Swapping side chains on a minibinder for a DUF2623 protein

The target is a DUF2623 domain-containing protein from Enterobacteriaceae.

Target sequence: MHNHFGKGLLAGLNTASPHPCGEQARFCNEYTRGFVLGYCYRLWKQTGEKSVGALEAGRLTRQYQLDRDIMVEFFTEFKSDRAVHYFNLGYGSRR

Starting minibinder: HELEFIQFMLRLTQIQYRNARIELRRYRAREASGEAEPGDGDIIAFLERLIPIKRRRIAELIVLDRELIAEERAAA

Computed backbone of the complex, before any changes:
């Protein structure tokens, strides 16, 4: 299947764990990008807080060494979006 | 719900794609008028990189949306 991003999106949405399949995550950044977004959407819906999803997405983006500038674009509609603030806070976290 | 999530991602990505294109036109127009500022070239390069990524995402999401709709209708 050539839609690794879409596969990642659904995998992240449907998992209880923030840890994608290690070998797929290691060899396929597109899958991991999708996974982070799907997992963090699930967190948003489970908690009722967009800030929880955005914060975790920032942390996982740093943890998995994904391109920050590309990933943060999913959380912005413009420069005053609070989701971008929480993403950057998570990205700057030491964990 | 998978379908709701994919439709949300598609709508969001389409907005981001349009905004990136609008911004690129603004920066290119400023450059063409001789009013470019330091750093404008880096912004243009980033937007030129971002736009095809967003276009690919939209195409991928459209296919996935159609697949999920077909699955839902087959189950009904």
């Amino acid at each position: 299947m050539h839609n690794h991003f879409g596969k990642g999106l659904l995998a992240g949405l449907n998992t209880a764990s923030p840890h994608p399949c290690g070998e797929q995550a290691r060899f396929c950044n597109e899958y991991t990008r999708g996974f982070v977004l799907g997992y963090c959407y699930r967190l948003w819906k489970q908690t009722g807080e967009k800030s929880v999803g955005a914060l975790e997405a920032g942390r996982l983006t740093r943890q998995y060494q994904l391109d920050r500038d590309i990933m943060v674009e999913f959380f912005t509609e413009f420069k005053s979006d609070r989701a971008v603030h929480y993403f950057n806070l998570g990205y700057g976290s030491r964990r | 719900h998978e379908l709701e999530f994919i439709q949300f991602m598609l709508r969001l990505t389409q907005i981001q794609y349009r905004n990136a294109r609008i911004e690129l036109r603004r920066y290119r127009a400023r450059e063409a008028s001789g009013e470019a500022e330091p750093g404008d070239g880096d912004i243009i390069a980033f937007l030129e990189r971002l736009i095809p990524i967003k276009r690919r995402r939209i195409a991928e999401l459209i296919v996935l949306d159609r697949e999920l709709i077909a699955e839902e209708r087959a189950a009904a």

Every structure and binding outcome here comes from prediction, and nothing was measured.

The first variant makes three swaps in the binder: Phe8Ala in its first helix, and Ile53Thr and Leu64Arg in its second. The old side chains rest on target Tyr41 and Trp44, on Ile70, and on Gly6 and Leu10, respectively. Computed binding goes down sharply, and no reliable complex emerges. Losing nonpolar surface at three sites is the likely cause. The starting design remains the template, the best design so far.

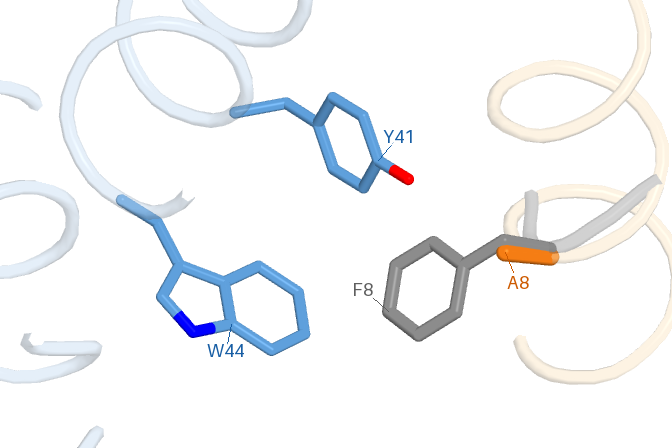
Phe8Ala near target Tyr41 and Trp44, overlaid on the template's pose, with the old side chain gray, the new one orange and target residues blue. Each close-up shows one of several predicted models, with close polar atoms joined by dashes; the text follows the consensus of the predictions, so the two can differ.

Next come Phe5Met, Leu50Met and Arg57Lys. Binder Phe5 lies against target Leu9, Leu13, Gly38 and Tyr41, Leu50 touches target Glu73, and Arg57 forms a salt bridge with target Glu30. The predicted effect is negative. Lys57 keeps the bridge, but Met5 loses Gly38 and Met50 shifts to Ile70. Flexible methionines may fit these surfaces less snugly.

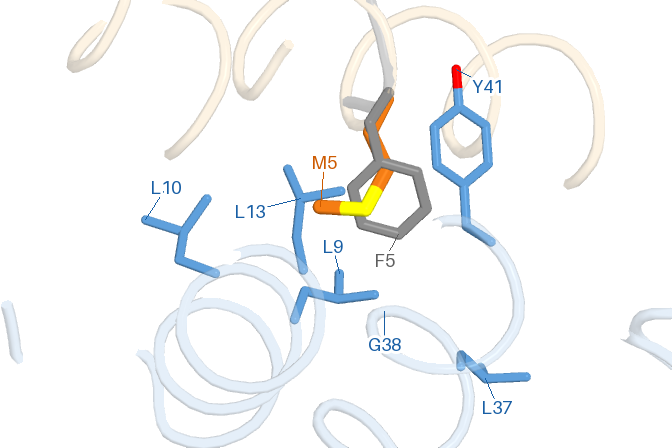
Phe5Met among target Leu9, Leu13, Gly38 and Tyr41.

Met9Phe alone changes a first-helix residue that touches target Phe74. The modelled interface improves, and this variant becomes the template. The ring keeps Phe74 and also reaches target Leu9, Leu37 and Tyr41, probably filling a hydrophobic hollow more completely.

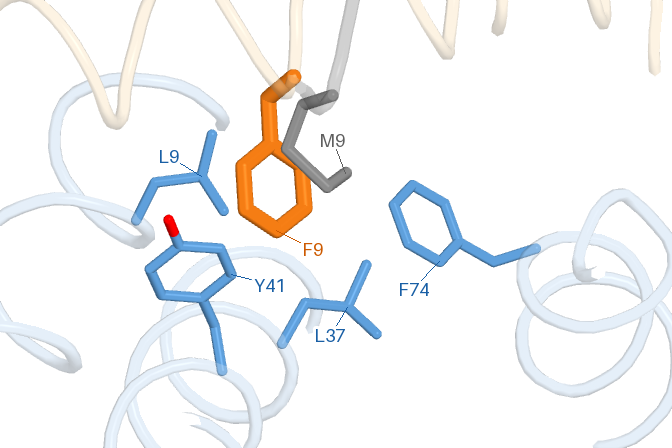
Met9Phe with target Leu9, Leu37, Tyr41 and Phe74.

Phe5Gly removes the ring beside target Leu13 and Tyr41, together with Arg56Gln, Arg57Asp and Glu60Asp. Binder Arg56 has no lasting partner, Arg57 pairs with target Glu30 but lies near the like-charged Arg33, and Glu60 hydrogen-bonds to the backbone of target His4 and Phe5. The combination is predicted to be neutral, so the template stays. Gly5 makes little contact, while Asp57 bridges to Arg33 and Asp60 bonds to target Asn3. Relieved repulsion may offset the lost packing.

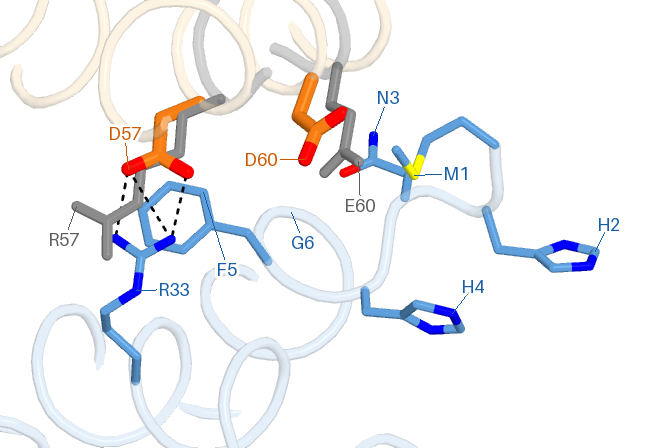
Glu60Asp and Arg57Asp near target Asn3, His4, Phe5 and Arg33.

Phe8Gln, Glu60Thr and Leu61Met alter the binder's contacts with target Tyr41 and Trp44, the target's N-terminal backbone, and target Phe5, respectively. They are predicted to be strongly deleterious. The model cannot place the binder with confidence, perhaps because glutamine is a poor substitute for a ring and threonine is too short to reach the backbone.

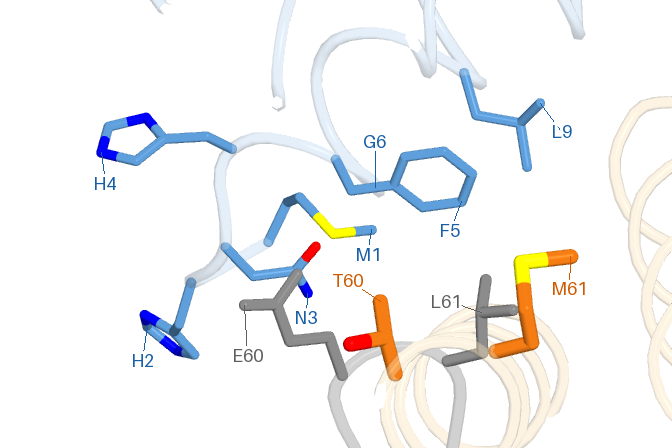
Glu60Thr and Leu61Met beside target Asn3, His4, Phe5 and Gly6.

Phe9Trp enlarges the binder ring lying among target Leu9, Leu37, Tyr41 and Phe74. Computed binding goes down. Trp9 trades Tyr41 for target Phe5, and elsewhere binder Phe8 loses target Trp44 and Gln16 loses its bond to the Phe74 backbone. The indole seems bulky enough to disturb its neighbors.

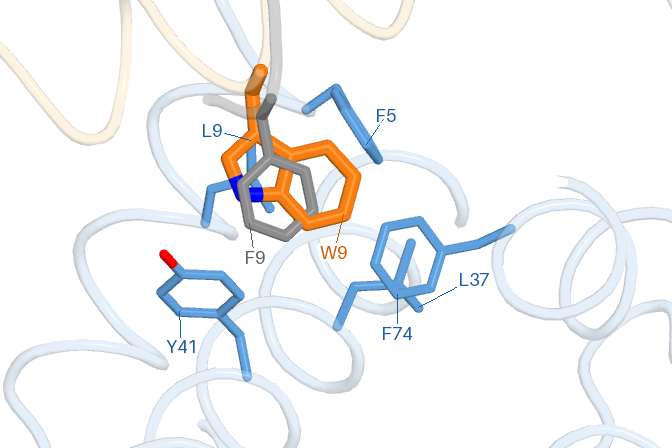
Phe9Trp amid target Phe5, Leu9, Leu37, Tyr41 and Phe74.

Phe9Val shrinks the same residue, alongside Glu2Asn, Phe46Tyr and Ile53Val. Binder Glu2 touches target Leu10 and bonds to Asn14, Phe46 lies on target Asp69, Ile70 and Glu73, and Ile53 meets Ile70. The predicted effect is positive, and all four swaps enter the template. Asn2 preserves its contacts, Tyr46 bonds to the Asp69 backbone, and binder Gln16 regains a bond to the Glu73 backbone. Val9 touches only target Leu9, and Val53 makes slight contact. The added hydrogen bonds may outweigh the reduced packing, though no swap can be credited alone.

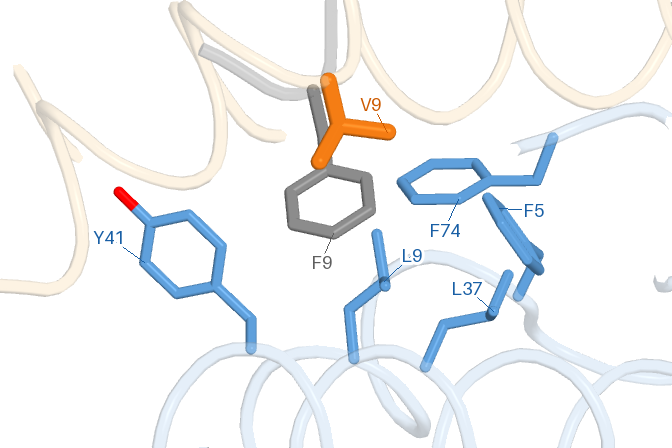
Phe9Val with target Leu9, Leu37, Tyr41 and Phe74.

Asn2Phe, Phe5Leu, Leu12Trp and Gln16His all fall in the first helix. Binder Asn2 bonds to target Asn14, Phe5 covers the patch around target Leu13, Leu12 touches target Phe74, Glu77 and Phe78, and Gln16 bonds to the backbone of Glu73 and Phe74. The set is predicted to be very harmful, leaving no trustworthy pose. Added bulk and disrupted hydrogen bonds are plausible causes.

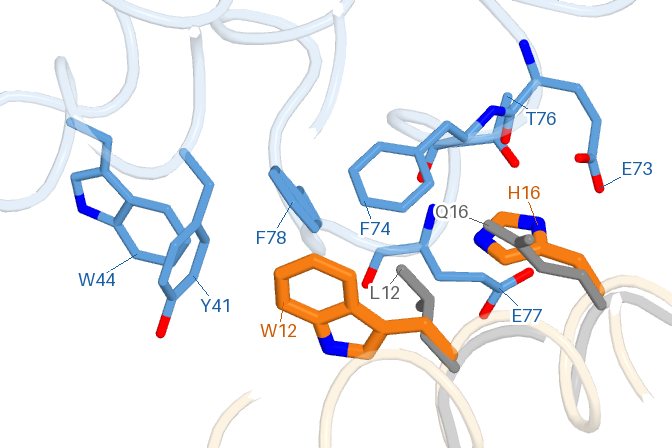
Gln16His and Leu12Trp, overlaid on the template's pose, near target Glu73, Phe74, Glu77 and Phe78.

Asn19Asp, Arg49Lys and Glu60Tyr replace binder residues that bond to target Glu77, Asp67 and the Phe5 backbone, respectively. The modelled interface deteriorates greatly. Asp19 puts a negative charge beside Glu77, Lys49 finds no stable partner, and Tyr60 merely leans on target Met1 and Asn3. Lost polar pairing and new repulsion probably add up.

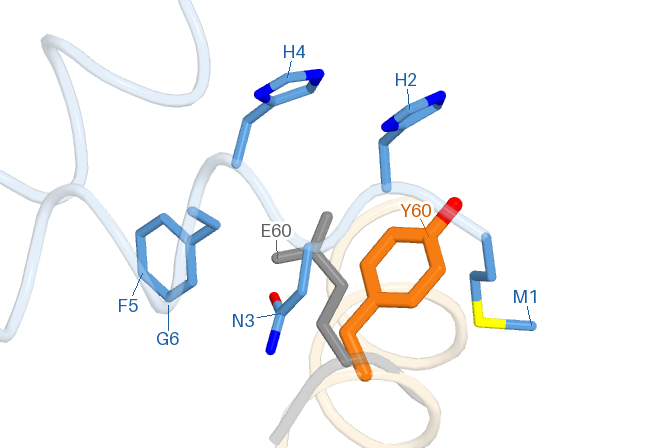
Glu60Tyr beside target Met1, Asn3 and Phe5.

Another variant combines Phe5Gly, Leu12Lys and Glu60Asp, at binder positions facing target Leu13 and Tyr41, Phe74 through Phe78, and the Phe5 backbone, respectively. Computed binding goes down steeply. Gly5 scarcely reaches the target, Asp60 moves to Asn3, and Lys12 bonds to the target Thr76 backbone but approaches the positive target Lys50. The missing ring may cost more here, with only valine at binder position 9 and no Asp57 to compensate.

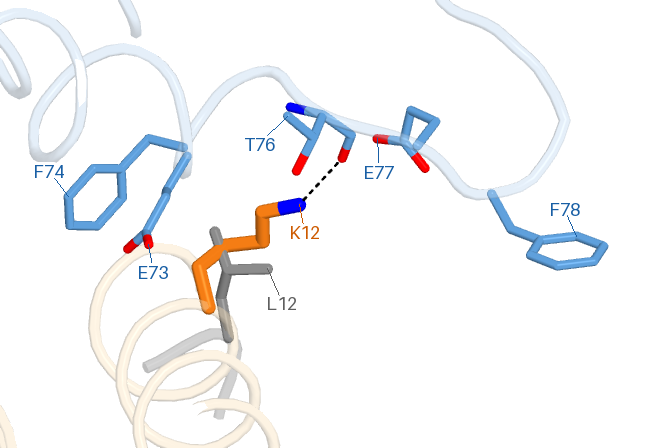
Leu12Lys near target Phe74, Thr76, Glu77 and Phe78.

Val9Met, Tyr46Phe, Arg56Gln and Arg57Asn are tried together. In the template, these residues meet target Leu9, Asp69, His2 and Glu30, respectively. The predicted effect is negative. Met9 adds target Phe74, but Phe46 cannot make tyrosine's hydrogen bond, Gln56 loses His2, and Asn57 offers Glu30 only a neutral hydrogen bond. Weaker electrostatic attraction may contribute.

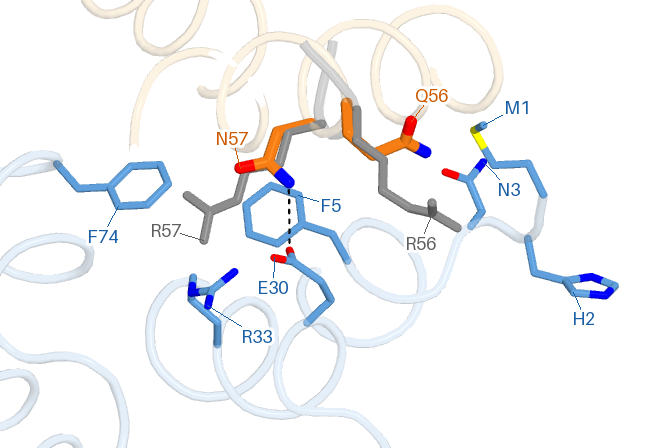
Arg57Asn and Arg56Gln near target His2, Phe5, Glu30 and Arg33.

Val9Gln and Leu50Thr put polar groups where the binder touches target Leu9, Ile70 and Glu73, while Gln16Asn shortens the side chain bonded to the backbone of Glu73 and Phe74. The variant is predicted to be highly deleterious, and its placement is uncertain. Asparagine may fall short of the backbone, and burying the other polar groups could be costly.

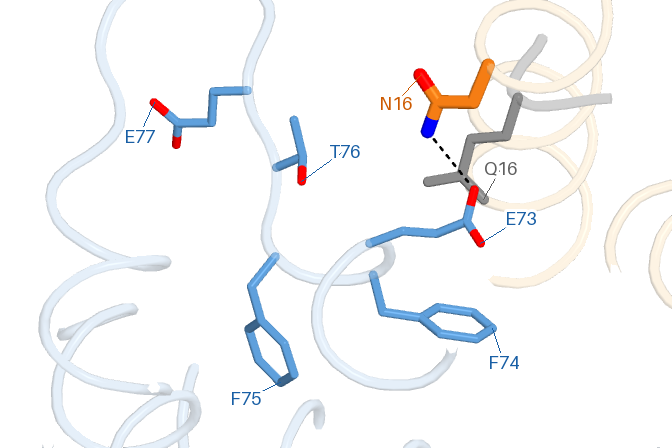
Gln16Asn beside target Glu73 and Phe74.

Phe8Tyr, Leu12Lys and Tyr46Phe follow. Binder Phe8 touches target Tyr41, Trp44 and Phe78, Leu12 touches target Phe74, Glu77 and Phe78, and Tyr46 bonds to the target Asp69 backbone. Computed binding goes up, making this the new template. Tyr8 keeps only Tyr41, and Phe46 rests on Asp69 and Glu73. Lys12 now forms a salt bridge with Glu77 and bonds to the Phe74 backbone. That pairing could explain the gain, but both Lys12 and Phe46 appeared in earlier losses, so context evidently matters.

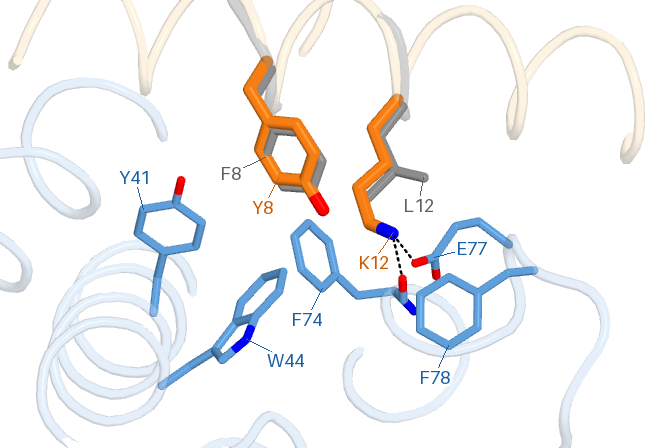
Leu12Lys and Phe8Tyr with target Tyr41, Trp44, Phe74 and Glu77.

Arg57Ala, Glu60Ile, Leu61Lys and Leu64Tyr rework the second helix, where the old residues engage target Glu30, the backbone of Phe5 and Gly6, the Phe5 side chain, and Gly6 and Leu10, respectively. The modelled interface deteriorates severely, with no dependable binding mode. A likely reason is that polar anchors vanish just as charge and bulk enter a nonpolar patch.

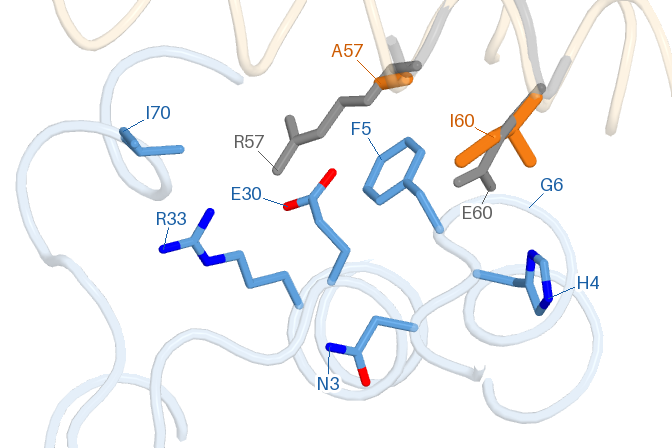
Glu60Ile and Arg57Ala, overlaid on the template's pose, near target Phe5, Gly6, Glu30 and Arg33.

Phe5Gly returns with Val9Phe and Thr13Ile. Binder Phe5 covers target Leu9, Leu13, Gly38 and Tyr41, Val9 touches target Leu9 and Phe74, and Thr13 has no consistent contact. The predicted effect is strongly negative. Phe9 reaches Leu37 and Tyr41 again, and Ile13 meets target Phe5 and Phe74. However, Gly5 hardly touches anything, binder Gln16 loses its backbone bonds, and Arg49 loses target Asp67. Extra packing apparently cannot replace these interactions.

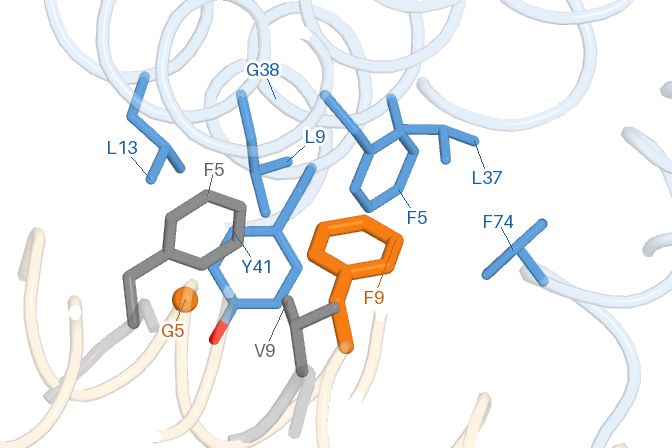
Val9Phe and Phe5Gly among target Leu9, Leu13, Leu37, Tyr41 and Phe74.

Asn2Thr, Tyr8Phe and Val9Ile change binder residues that contact target Leu10 and Asn14, Tyr41, and Leu9 and Phe74, respectively. They are predicted to be very harmful. Thr2 gives up the Asn14 bond and shifts to target Leu13, Phe8 keeps Tyr41, and Ile9 loses Leu9. These modest changes do not fully explain so large a drop.

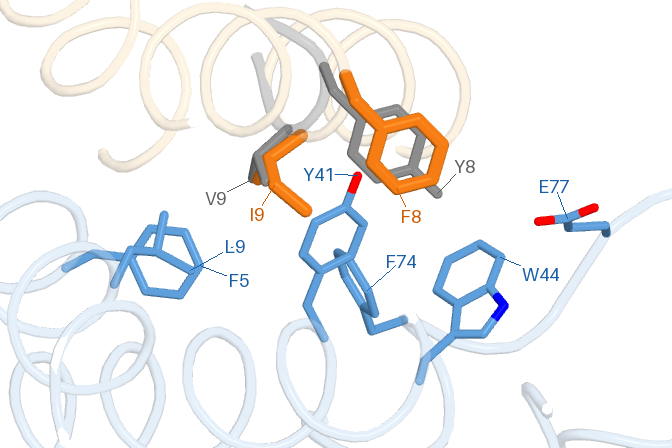
Val9Ile and Tyr8Phe near target Leu9, Tyr41 and Phe74.

The best design is therefore the template carrying Glu2Asn, Phe8Tyr, Met9Val, Leu12Lys and Ile53Val, with position 46 back at phenylalanine. Its modelled interface is confident, and its predicted binding is far better than the start's.

Final sequence: HNLEFIQYVLRKTQIQYRNARIELRRYRAREASGEAEPGDGDIIAFLERLIPVKRRRIAELIVLDRELIAEERAAA

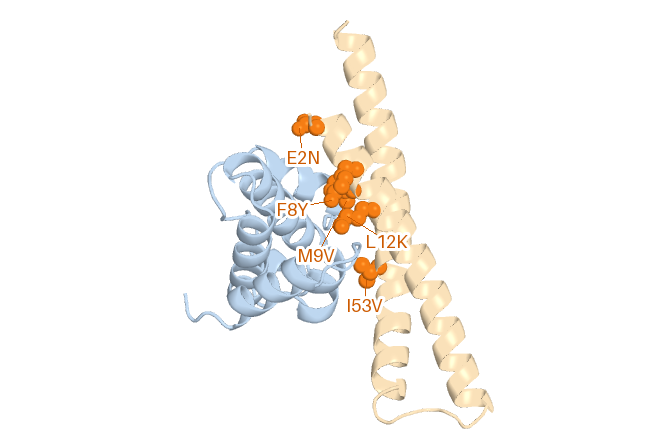
The final complex, with the target pale blue, the binder pale orange and side chains that differ from the start as orange spheres.

The predictions favor a hydrophobic core with well-matched polar partners around it, although most of the evidence comes from combined swaps. On the binder's first helix, they favor phenylalanine at 5 against target Leu9, Leu13 and Tyr41, an aromatic at 8 against Tyr41, and a nonpolar residue at 9. There, phenylalanine beats methionine and tryptophan in direct comparisons, while valine serves in the best design. The preferred polar residues are Asn2 for target Asn14, Gln16 for the backbone of Glu73 and Phe74, and, in the right setting, Lys12 for Glu77.

On the second helix, the predictions favor Arg49 and Arg57 opposite target Asp67 and Glu30, Glu60 against the target's N-terminal backbone, a ring at 46, and leucines at 50, 61 and 64. They argue against putting small or polar residues in place of these hydrophobic contacts, crowding position 9, replacing Gln16, removing the acid at 60, or placing a negative charge beside target Glu77.